The starting design was a nanobody modelled against a type II toxin-antitoxin system RelE/ParE family toxin from Sphaerotilaceae. Residues are numbered sequentially along each chain, not by an antibody scheme.

Target sequence: MTPKYTVTLLQEAVEDLRRLEDFSIERELASETPDWTNPQRALDAIREGMRLLSWSPFTCRRAELGNGRSRELIVPFGGTGYIVLFEIVGDHVIVGAVRHQREEDYRH

Starting nanobody: EVQLVESGGGQVETGGSLRLSCQASGSLDDFRVMAWFRQRPGKEREFVATILISKDITTYGSSVKGRFTISRDNAKSTVYLQMNSLKPEDTAVYYCYALLRGSHSWGQGTQVTVSS

Computed backbone of the complex, before any changes:
């Protein structure tokens, strides 16, 4: 079976993923009981969520802060999760941002 | 794909020392973190030691702090775990772990047995 949509990450979303990985590393450095598999496991969860958007992106709800076009995918991980913000344009899913669900203070 | 090969395990008496090695198939410059974990009999895998490659920052599990030292040799693409003052409770399979940008790898493990 061939996916119906091509998922493309904008450069800002790519940079978001790098920043989230760095944040995960710092969080584990501060832990008394680090689990160094967590940074990669979080990225893998996000990648799996984005891969599923190639099949059924319209099942995701519209973003609360969007202009009516943006949608969000919630990716659970641990006790919280990540939010993938995207738009659907033709047969493309354009991912514009990825953020941690509890990272409200790190973004401008 | 990065491969990690542990060596240096074996049998040692209480109070003794061992040095574990983890050789990577690629340059350590590509690594973010290298770490040691262990799995004691009947227990879950647990954290032992970390080295953050770019800054040489090291951290240790509370049960091994002061007794174990993690270090590296870039020329040999190798990370070490010096284990001193060994106790029977340190008996475990020790695993090397590497975190790179966007990927990770585990070694196969090396057995350490500390006898009374």
């Amino acid at each position: 079976m061939t996916p119906k949509y091509t998922v493309t990450l904008l450069q800002e979303a790519v940079e978001d993923l790098r920043r989230l990985e760095d944040f995960s590393i710092e969080r584990e450095l501060a832990s008394e009981t680090p689990d160094w598999t967590n940074p990669q496991r979080a990225l893998d969860a996000i990648r799996e969520g984005m891969r599923l958007l190639s099949w059924s992106p319209f099942t995701c709800r519209r973003a609360e802060l969007g202009n009516g076009r943006s949608r969000e995918l919630i990716v659970p991980f641990g006790g919280t999760g990540y939010i993938v913000l995207f738009e659907i344009v033709g047969d493309h899913v354009i991912v514009g941002a990825v953020r941690h669900q509890r990272e409200e203070d790190y973004r401008h | 794909e990065v491969q990690l090969v542990e060596s240096g395990g074996g049998q040692v008496e209480t109070g003794g020392s061992l040095r574990l090695s983890c050789q990577a198939s690629g340059s350590l410059d590509d690594f973010r973190v290298m770490a040691w974990f262990r799995q004691r009999p009947g227990k879950e895998r647990e954290f032992v030691a970390t080295i953050l490659i770019s800054k040489d920052i090291t951290t240790y599990g509370s049960s091994v702090k002061g007794r174990f030292t993690i270090s590296r040799d870039n020329a040999k693409s190798t990370v070490y775990l010096q284990m001193n003052s060994l106790k029977p409770e340190d008996t475990a399979v020790y695993y090397c772990y590497a975190l790179l940008r966007g990927s990770h790898s585990w070694g196969q493990g090396t057995q350490v047995t500390v006898s009374s």

The nanobody sat across a helical face of the toxin and an adjoining loop. The target's loop residue W36 lay among binder V33, F37, F47, T50 and Y97. Binder R32 in CDR1 and R101 in CDR3 formed salt bridges with target E21 and D22, while the CDR3 backbone hydrogen-bonded to target R18, E21, Q40 and R47. All structures here were predicted, and every verdict on binding was computed from their interfaces rather than measured. Each variant was compared with the parent sequence, meaning the best design up to that point.

The first variant was Y97->R, at a CDR3 tyrosine that lay against target W36 and T37 and hydrogen-bonded to the W36 backbone. It was strongly disfavored by the calculation, and no reliable complex emerged. Arginine probably could not replace a ring that supplied both a flat surface and a well-placed hydroxyl.

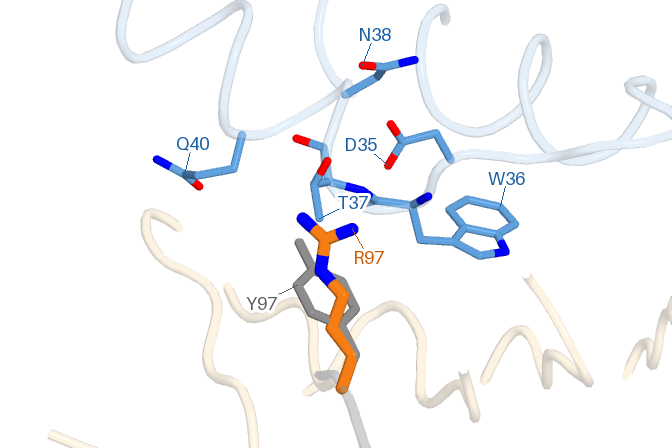
Y97->R laid onto the parent's pose near target W36, T37 and Q40, with the old side chain in gray, the new one in orange and target residues in blue. Throughout, dashed lines are the polar contacts of just the one model drawn; the discussion ignores those that don't recur across predictions.

S103->I + H104->E changed neighboring CDR3 residues that met target Q40, the serine through its backbone and the histidine by direct contact. The pair was predicted to diminish binding sharply, leaving the pose uncertain. A branched side chain or a new charge may have disturbed the loop, but their effects could not be separated.

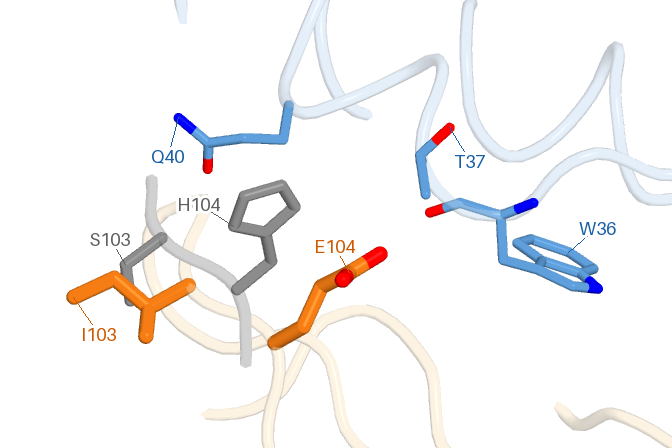
S103->I + H104->E beside target W36, T37 and Q40.

In R32->K + V33->L + T50->R, the old arginine had paired with target E21 and D22 and touched I25. The valine and threonine both contacted target W36, the threonine also by a hydrogen bond. The calculation heavily disfavored this variant and could not place it with confidence. Lysine kept the charge, so crowding of W36 by the larger residues at 33 and 50 seemed the likelier cause.

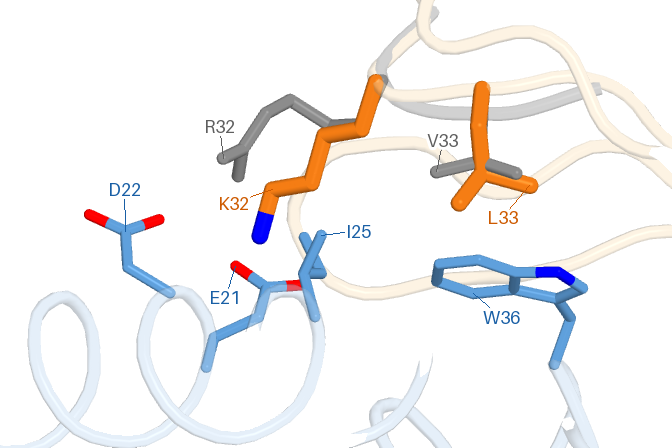
R32->K and V33->L laid onto the parent's pose, with target E21, D22, I25 and W36.

L99->P + L100->E replaced a CDR3 leucine that rested on target I25 and P39 and its neighbor, which only grazed target E21. Predicted binding fell steeply, with no dependable pose. Proline may have distorted the loop and given up a hydrophobic contact, or the glutamate may have been repelled by E21.

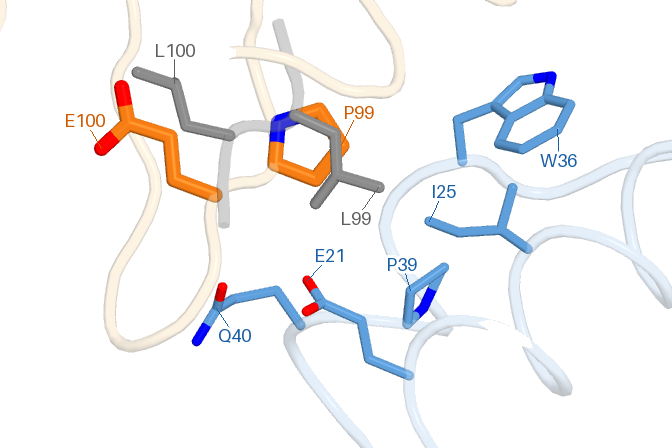
L99->P + L100->E near target E21, I25, W36 and P39.

Y97->W put a larger aromatic residue in place of the tyrosine bonded to the target's W36 backbone. This was predicted to diminish binding greatly, and the model did not settle on a complex. Aromatic character alone appeared insufficient, since tryptophan has a different outline and lacks the hydroxyl.

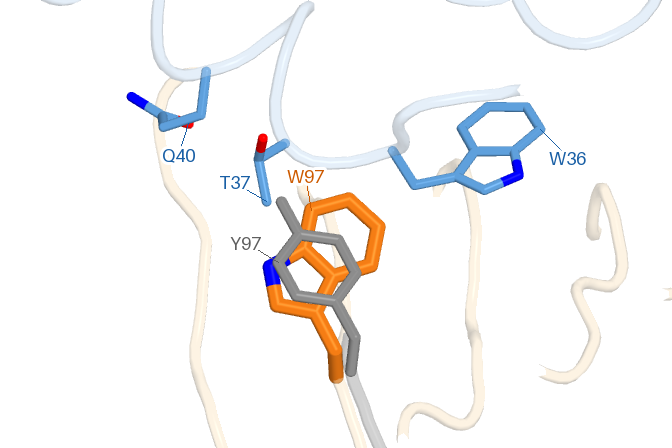
Y97->W beside target W36, T37 and Q40.

S103->N altered only the serine whose backbone bonded to target Q40. Predicted binding was essentially unchanged, and the parent sequence was retained. Asparagine made the same backbone hydrogen bond, suggesting that one small polar side chain served about as well as another here.

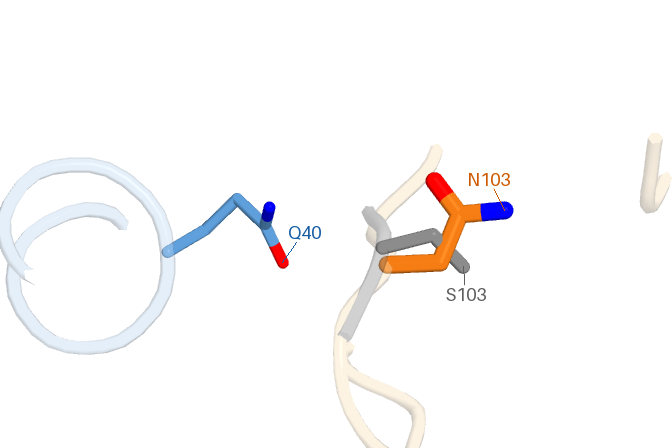
S103->N next to target Q40.

With L99->F, a ring replaced the leucine lying on target I25 and P39. The mutation was strongly disfavored by the calculation, which found no trustworthy arrangement of the two chains. Both residues are hydrophobic, so the site probably depended on leucine's particular size and shape.

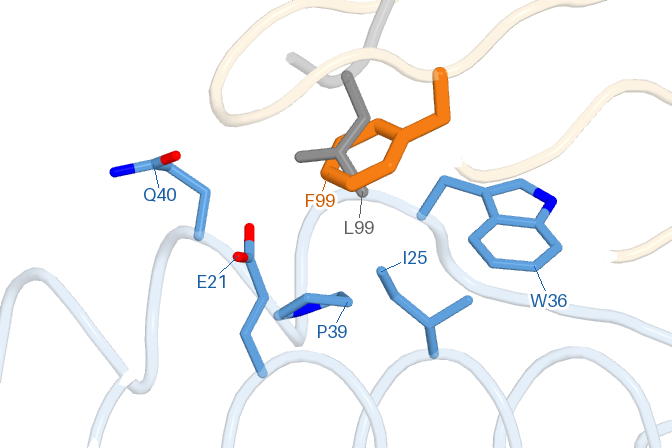
L99->F among target I25, W36, P39 and Q40.

V33->I added a methylene group to the CDR1 valine touching target W36. It was predicted to diminish binding, and the pose became uncertain. That so modest a change mattered suggested little spare room beside the tryptophan.

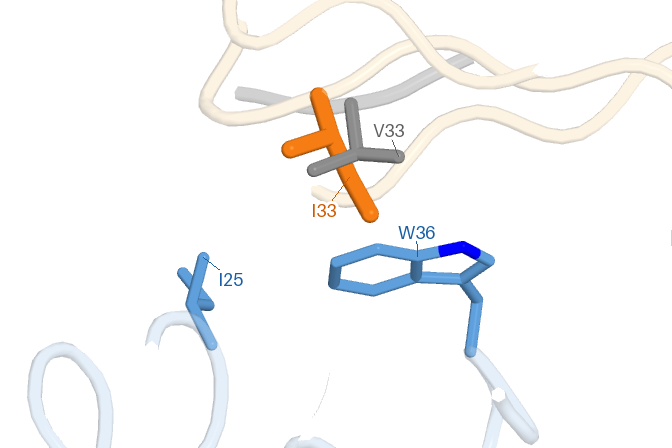
V33->I with target I25 and W36.

V33->Q + L52->M changed the same valine together with a CDR2 leucine that brushed target I25 and L29. The calculation disfavored the pair by a wide margin and gave no reliable pose. A longer, polar residue beside W36 would fit poorly if that space was tight, although the methionine could also have contributed.

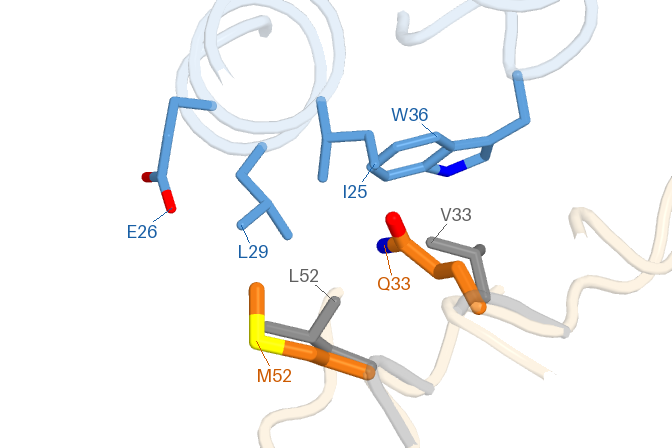
V33->Q + L52->M laid onto the parent's pose near target I25, L29 and W36.

D56->G + L99->Y + R101->W involved a CDR2 aspartate with no stable target contact, the leucine on target I25 and P39, and the arginine that paired with target E21 and D22 and bonded to the R18 backbone. A large loss of binding was predicted, and the complex was poorly defined. Because a ring at 99 had already been disfavored alone, the tyrosine could have sufficed to explain this, leaving the other mutations unjudged.

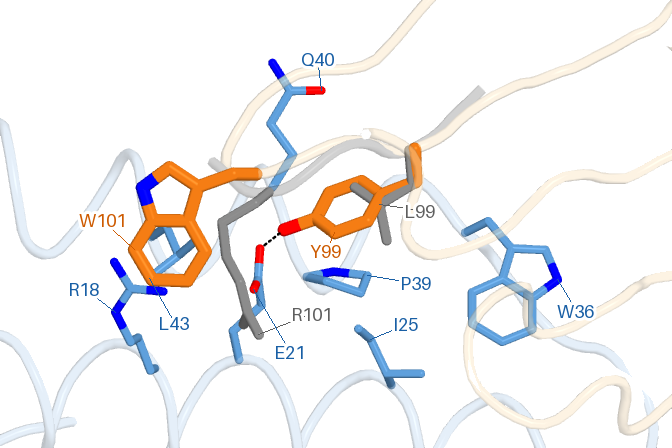
L99->Y and R101->W near target R18, E21, I25, P39 and L43.

R32->T + L52->I replaced the CDR1 arginine paired with target E21 and D22 and reshaped the leucine at the edge of target I25 and L29. The calculation rated it about level with the parent sequence, which stayed in place. Binder T32 kept the contact with target I25 but lost the salt bridges, and binder R101 lost its bond to the target's R18 backbone. Binder I52 now lay against target L29 and W36. Either that packing offset the losses, or the charge at 32 had contributed little.

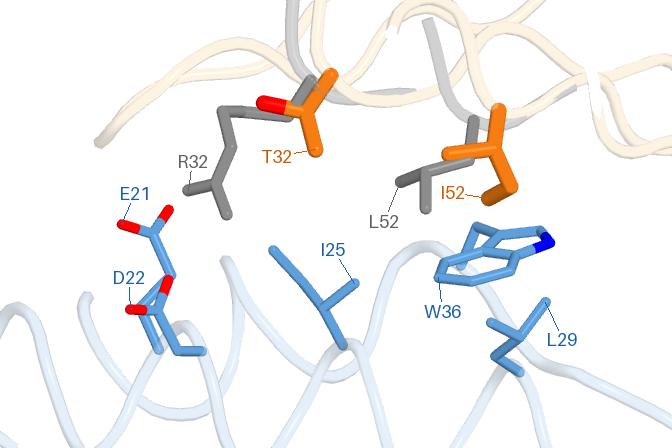
R32->T + L52->I with target E21, D22, I25, L29 and W36.

R32->S + Y97->D removed both that salt-bridging arginine and the tyrosine against target W36 and T37. It was predicted to diminish binding severely, and no credible pose remained. Since a small polar residue at 32 had been tolerated in the previous variant, and other replacements at 97 had not, the aspartate was the stronger suspect.

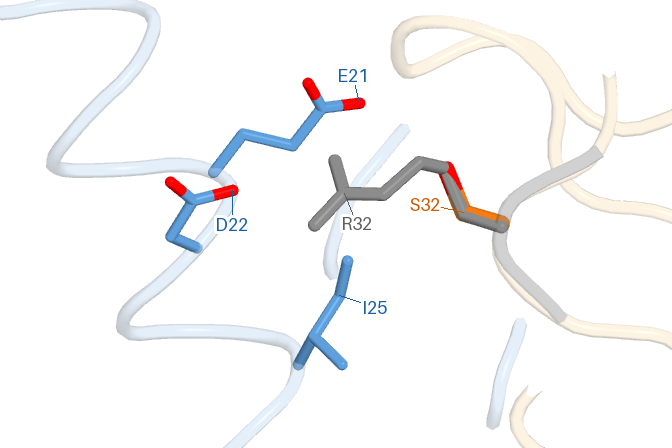
R32->S laid onto the parent's pose, with target E21, D22 and I25.

T59->S removed a methyl group from a CDR2 threonine that only skimmed target L29. The calculation disfavored it, and confidence in the pose was lost. So faint a contact did not readily explain the result.

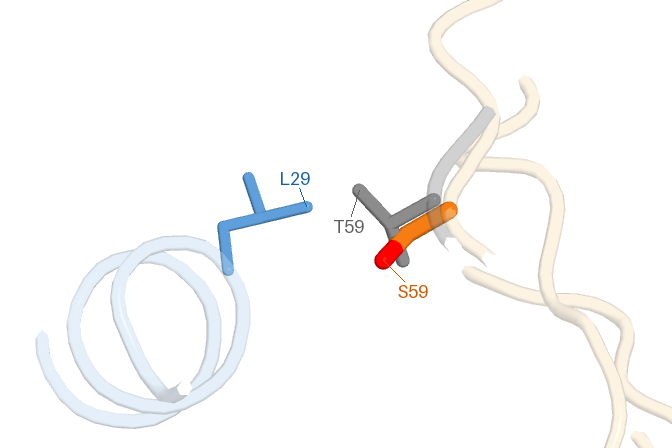
T59->S near target L29.

R32->Y + R101->A + G102->M replaced both arginines facing target E21 and D22, along with the glycine whose backbone bonded to target E21, Q40 and R47. Predicted binding dropped markedly, without a well-defined complex. Losing both positive charges, with only a small alanine left at 101, may have been too costly, and methionine offered no comparable polar side chain for the pocket at 102. No single mutation could be blamed.

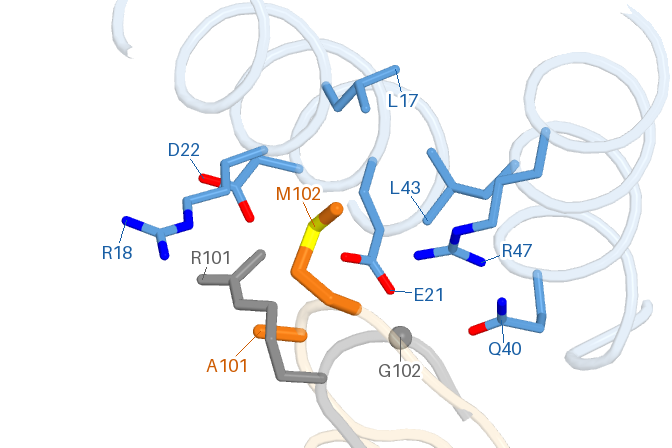
R101->A and G102->M among target R18, E21, D22, Q40, L43 and R47.

L52->Y + T59->Y + L99->P put rings at CDR2 positions that lightly touched target I25 or L29, and proline in place of the leucine on target I25 and P39. This combination was strongly disfavored, and its placement was unreliable. It shared the proline with an earlier disfavored variant, so the result said little about the tyrosines.

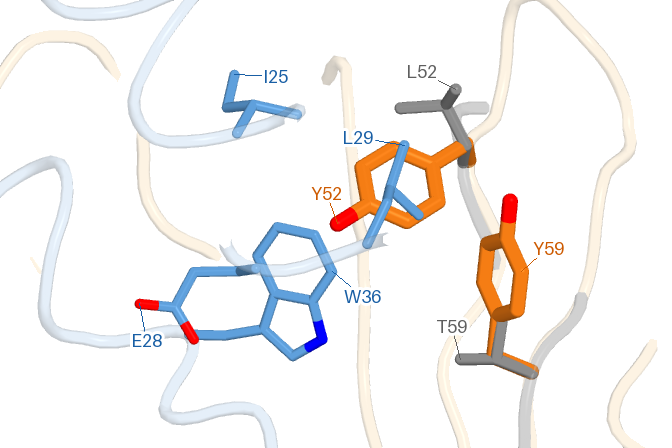
L52->Y and T59->Y laid onto the parent's pose near target I25, E28, L29 and W36.

R32->K + R101->W + H104->D changed the arginines paired with target E21 and D22 and the histidine against target Q40. It was predicted to boost binding and became the parent sequence. Binder K32 kept a salt bridge to target D22 and the contact with I25, while binder D104 still touched target Q40. Binder W101 gave up the arginine's polar bonds and lay against target V14 and R18. Elsewhere, binder V33 gained contact with target I25, and binder L52 with target I25 and W36. Covering nonpolar helix surface with an indole while keeping a charge at 32 may have been a good exchange, though no mutation was isolated. Both K32 and W101 had appeared in disfavored variants, which suggested that their companions had caused those losses.

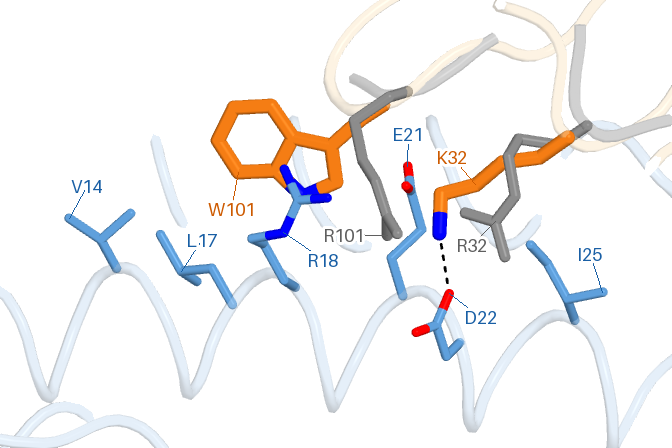
R32->K and R101->W along target V14, L17, R18, E21, D22 and I25.

On this new parent sequence, G102->N added a side chain where the glycine backbone bonded to target Q40 and R47. The calculation favored it, and it was carried forward. Asparagine hydrogen-bonded to target Q40 and R47, touched L43, and bonded through its backbone to E21. Binder A35 also gained contact with target W36, while binder L52 lost its contacts with target I25 and W36. A compact amide, able to both donate and accept hydrogen bonds, probably suited this largely polar site. As a single mutation, it could be credited with the gain.

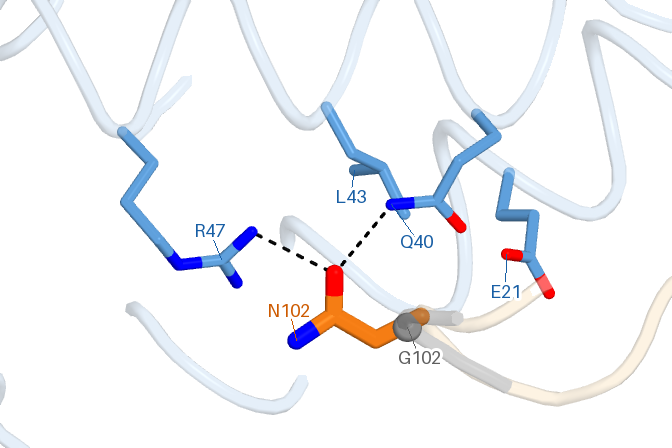
G102->N among target E21, Q40, L43 and R47.

F31->I + M34->V changed CDR1 residues that made no lasting contact with the target. The pair was predicted to boost binding and was adopted into the parent sequence. Neither new residue made a steady target contact either, so the interface did not explain the gain. An effect on the shape of CDR1, which carries K32 and V33, was one possibility.

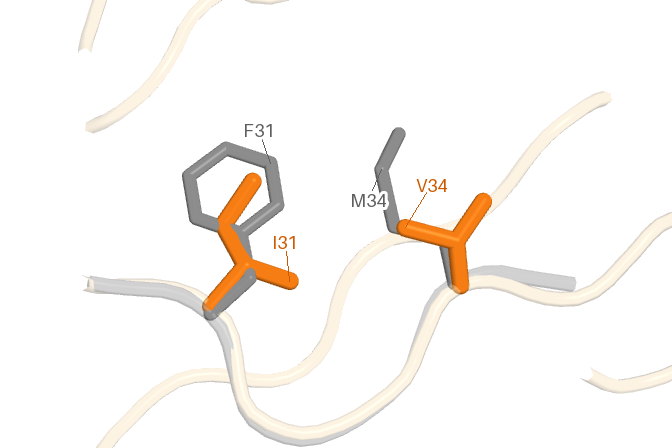
F31->I + M34->V, with no target residue close enough to be drawn.

L100->Y enlarged the CDR3 leucine that grazed target E21. It was disfavored by the calculation and was not kept. The tyrosine made only glancing contact with target E21 and Q40, while binder N102 lost its hydrogen bonds to those residues and its contact with target L43. The ring seemed to have shifted the loop without adding useful contact of its own.

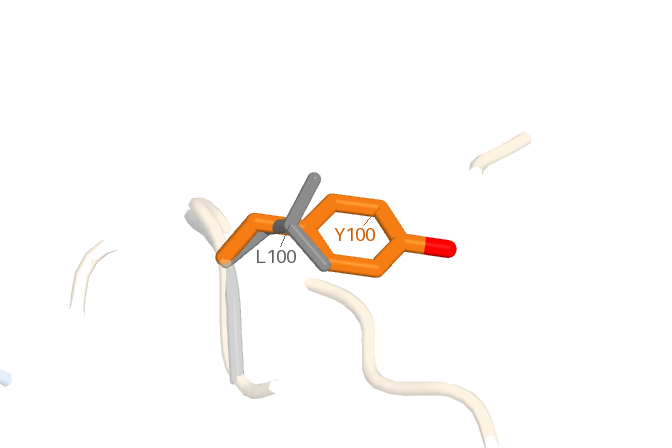
L100->Y, with no target residue close enough to be drawn.

The best design overall carried F31->I + R32->K + M34->V + R101->W + G102->N + H104->D. It was predicted to bind far better than the start, with a confidently modelled interface. In that model, binder K32 paired with both E21 and D22 of the target, and binder W101 lay against target L17, R18, E21 and L43.

Final nanobody: EVQLVESGGGQVETGGSLRLSCQASGSLDDIKVVAWFRQRPGKEREFVATILISKDITTYGSSVKGRFTISRDNAKSTVYLQMNSLKPEDTAVYYCYALLWNSDSWGQGTQVTVSS

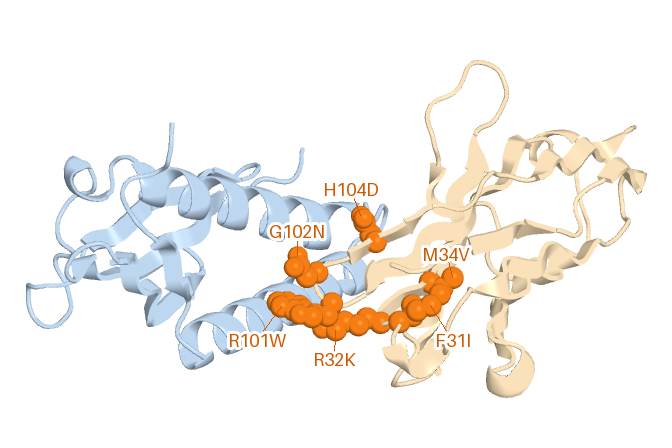
The whole final complex, with the target in pale blue, the binder in pale orange and the side chains that differ from the start as orange spheres.

Taken together, the predictions favored a close, unchanged fit around the target's W36, supplied by binder V33, A35, F37, F47, T50 and Y97, with binder W106 against the adjacent T37. They favored valine at 33, tyrosine at 97 for its ring and its bond to the target backbone, and leucine at 99 against target I25 and P39. Every variant that altered one of those three was disfavored, including conservative single mutations.

Along the target's helices, the predictions favored asparagine at binder position 102 to engage Q40 and R47. They also favored, as a group, tryptophan at 101 over the surface around target L17, R18 and L43, lysine at 32 facing target E21 and D22, and aspartate at 104 beside target Q40. The charge at 32 did not appear indispensable, and serine or asparagine both preserved the backbone bond at 103. Isoleucine at 31 and valine at 34 were favored together for reasons the contacts left open. The calculations argued against extra bulk or charge beside target W36, rings or proline at binder position 99, tyrosine at 100, and trimming binder T59 to serine.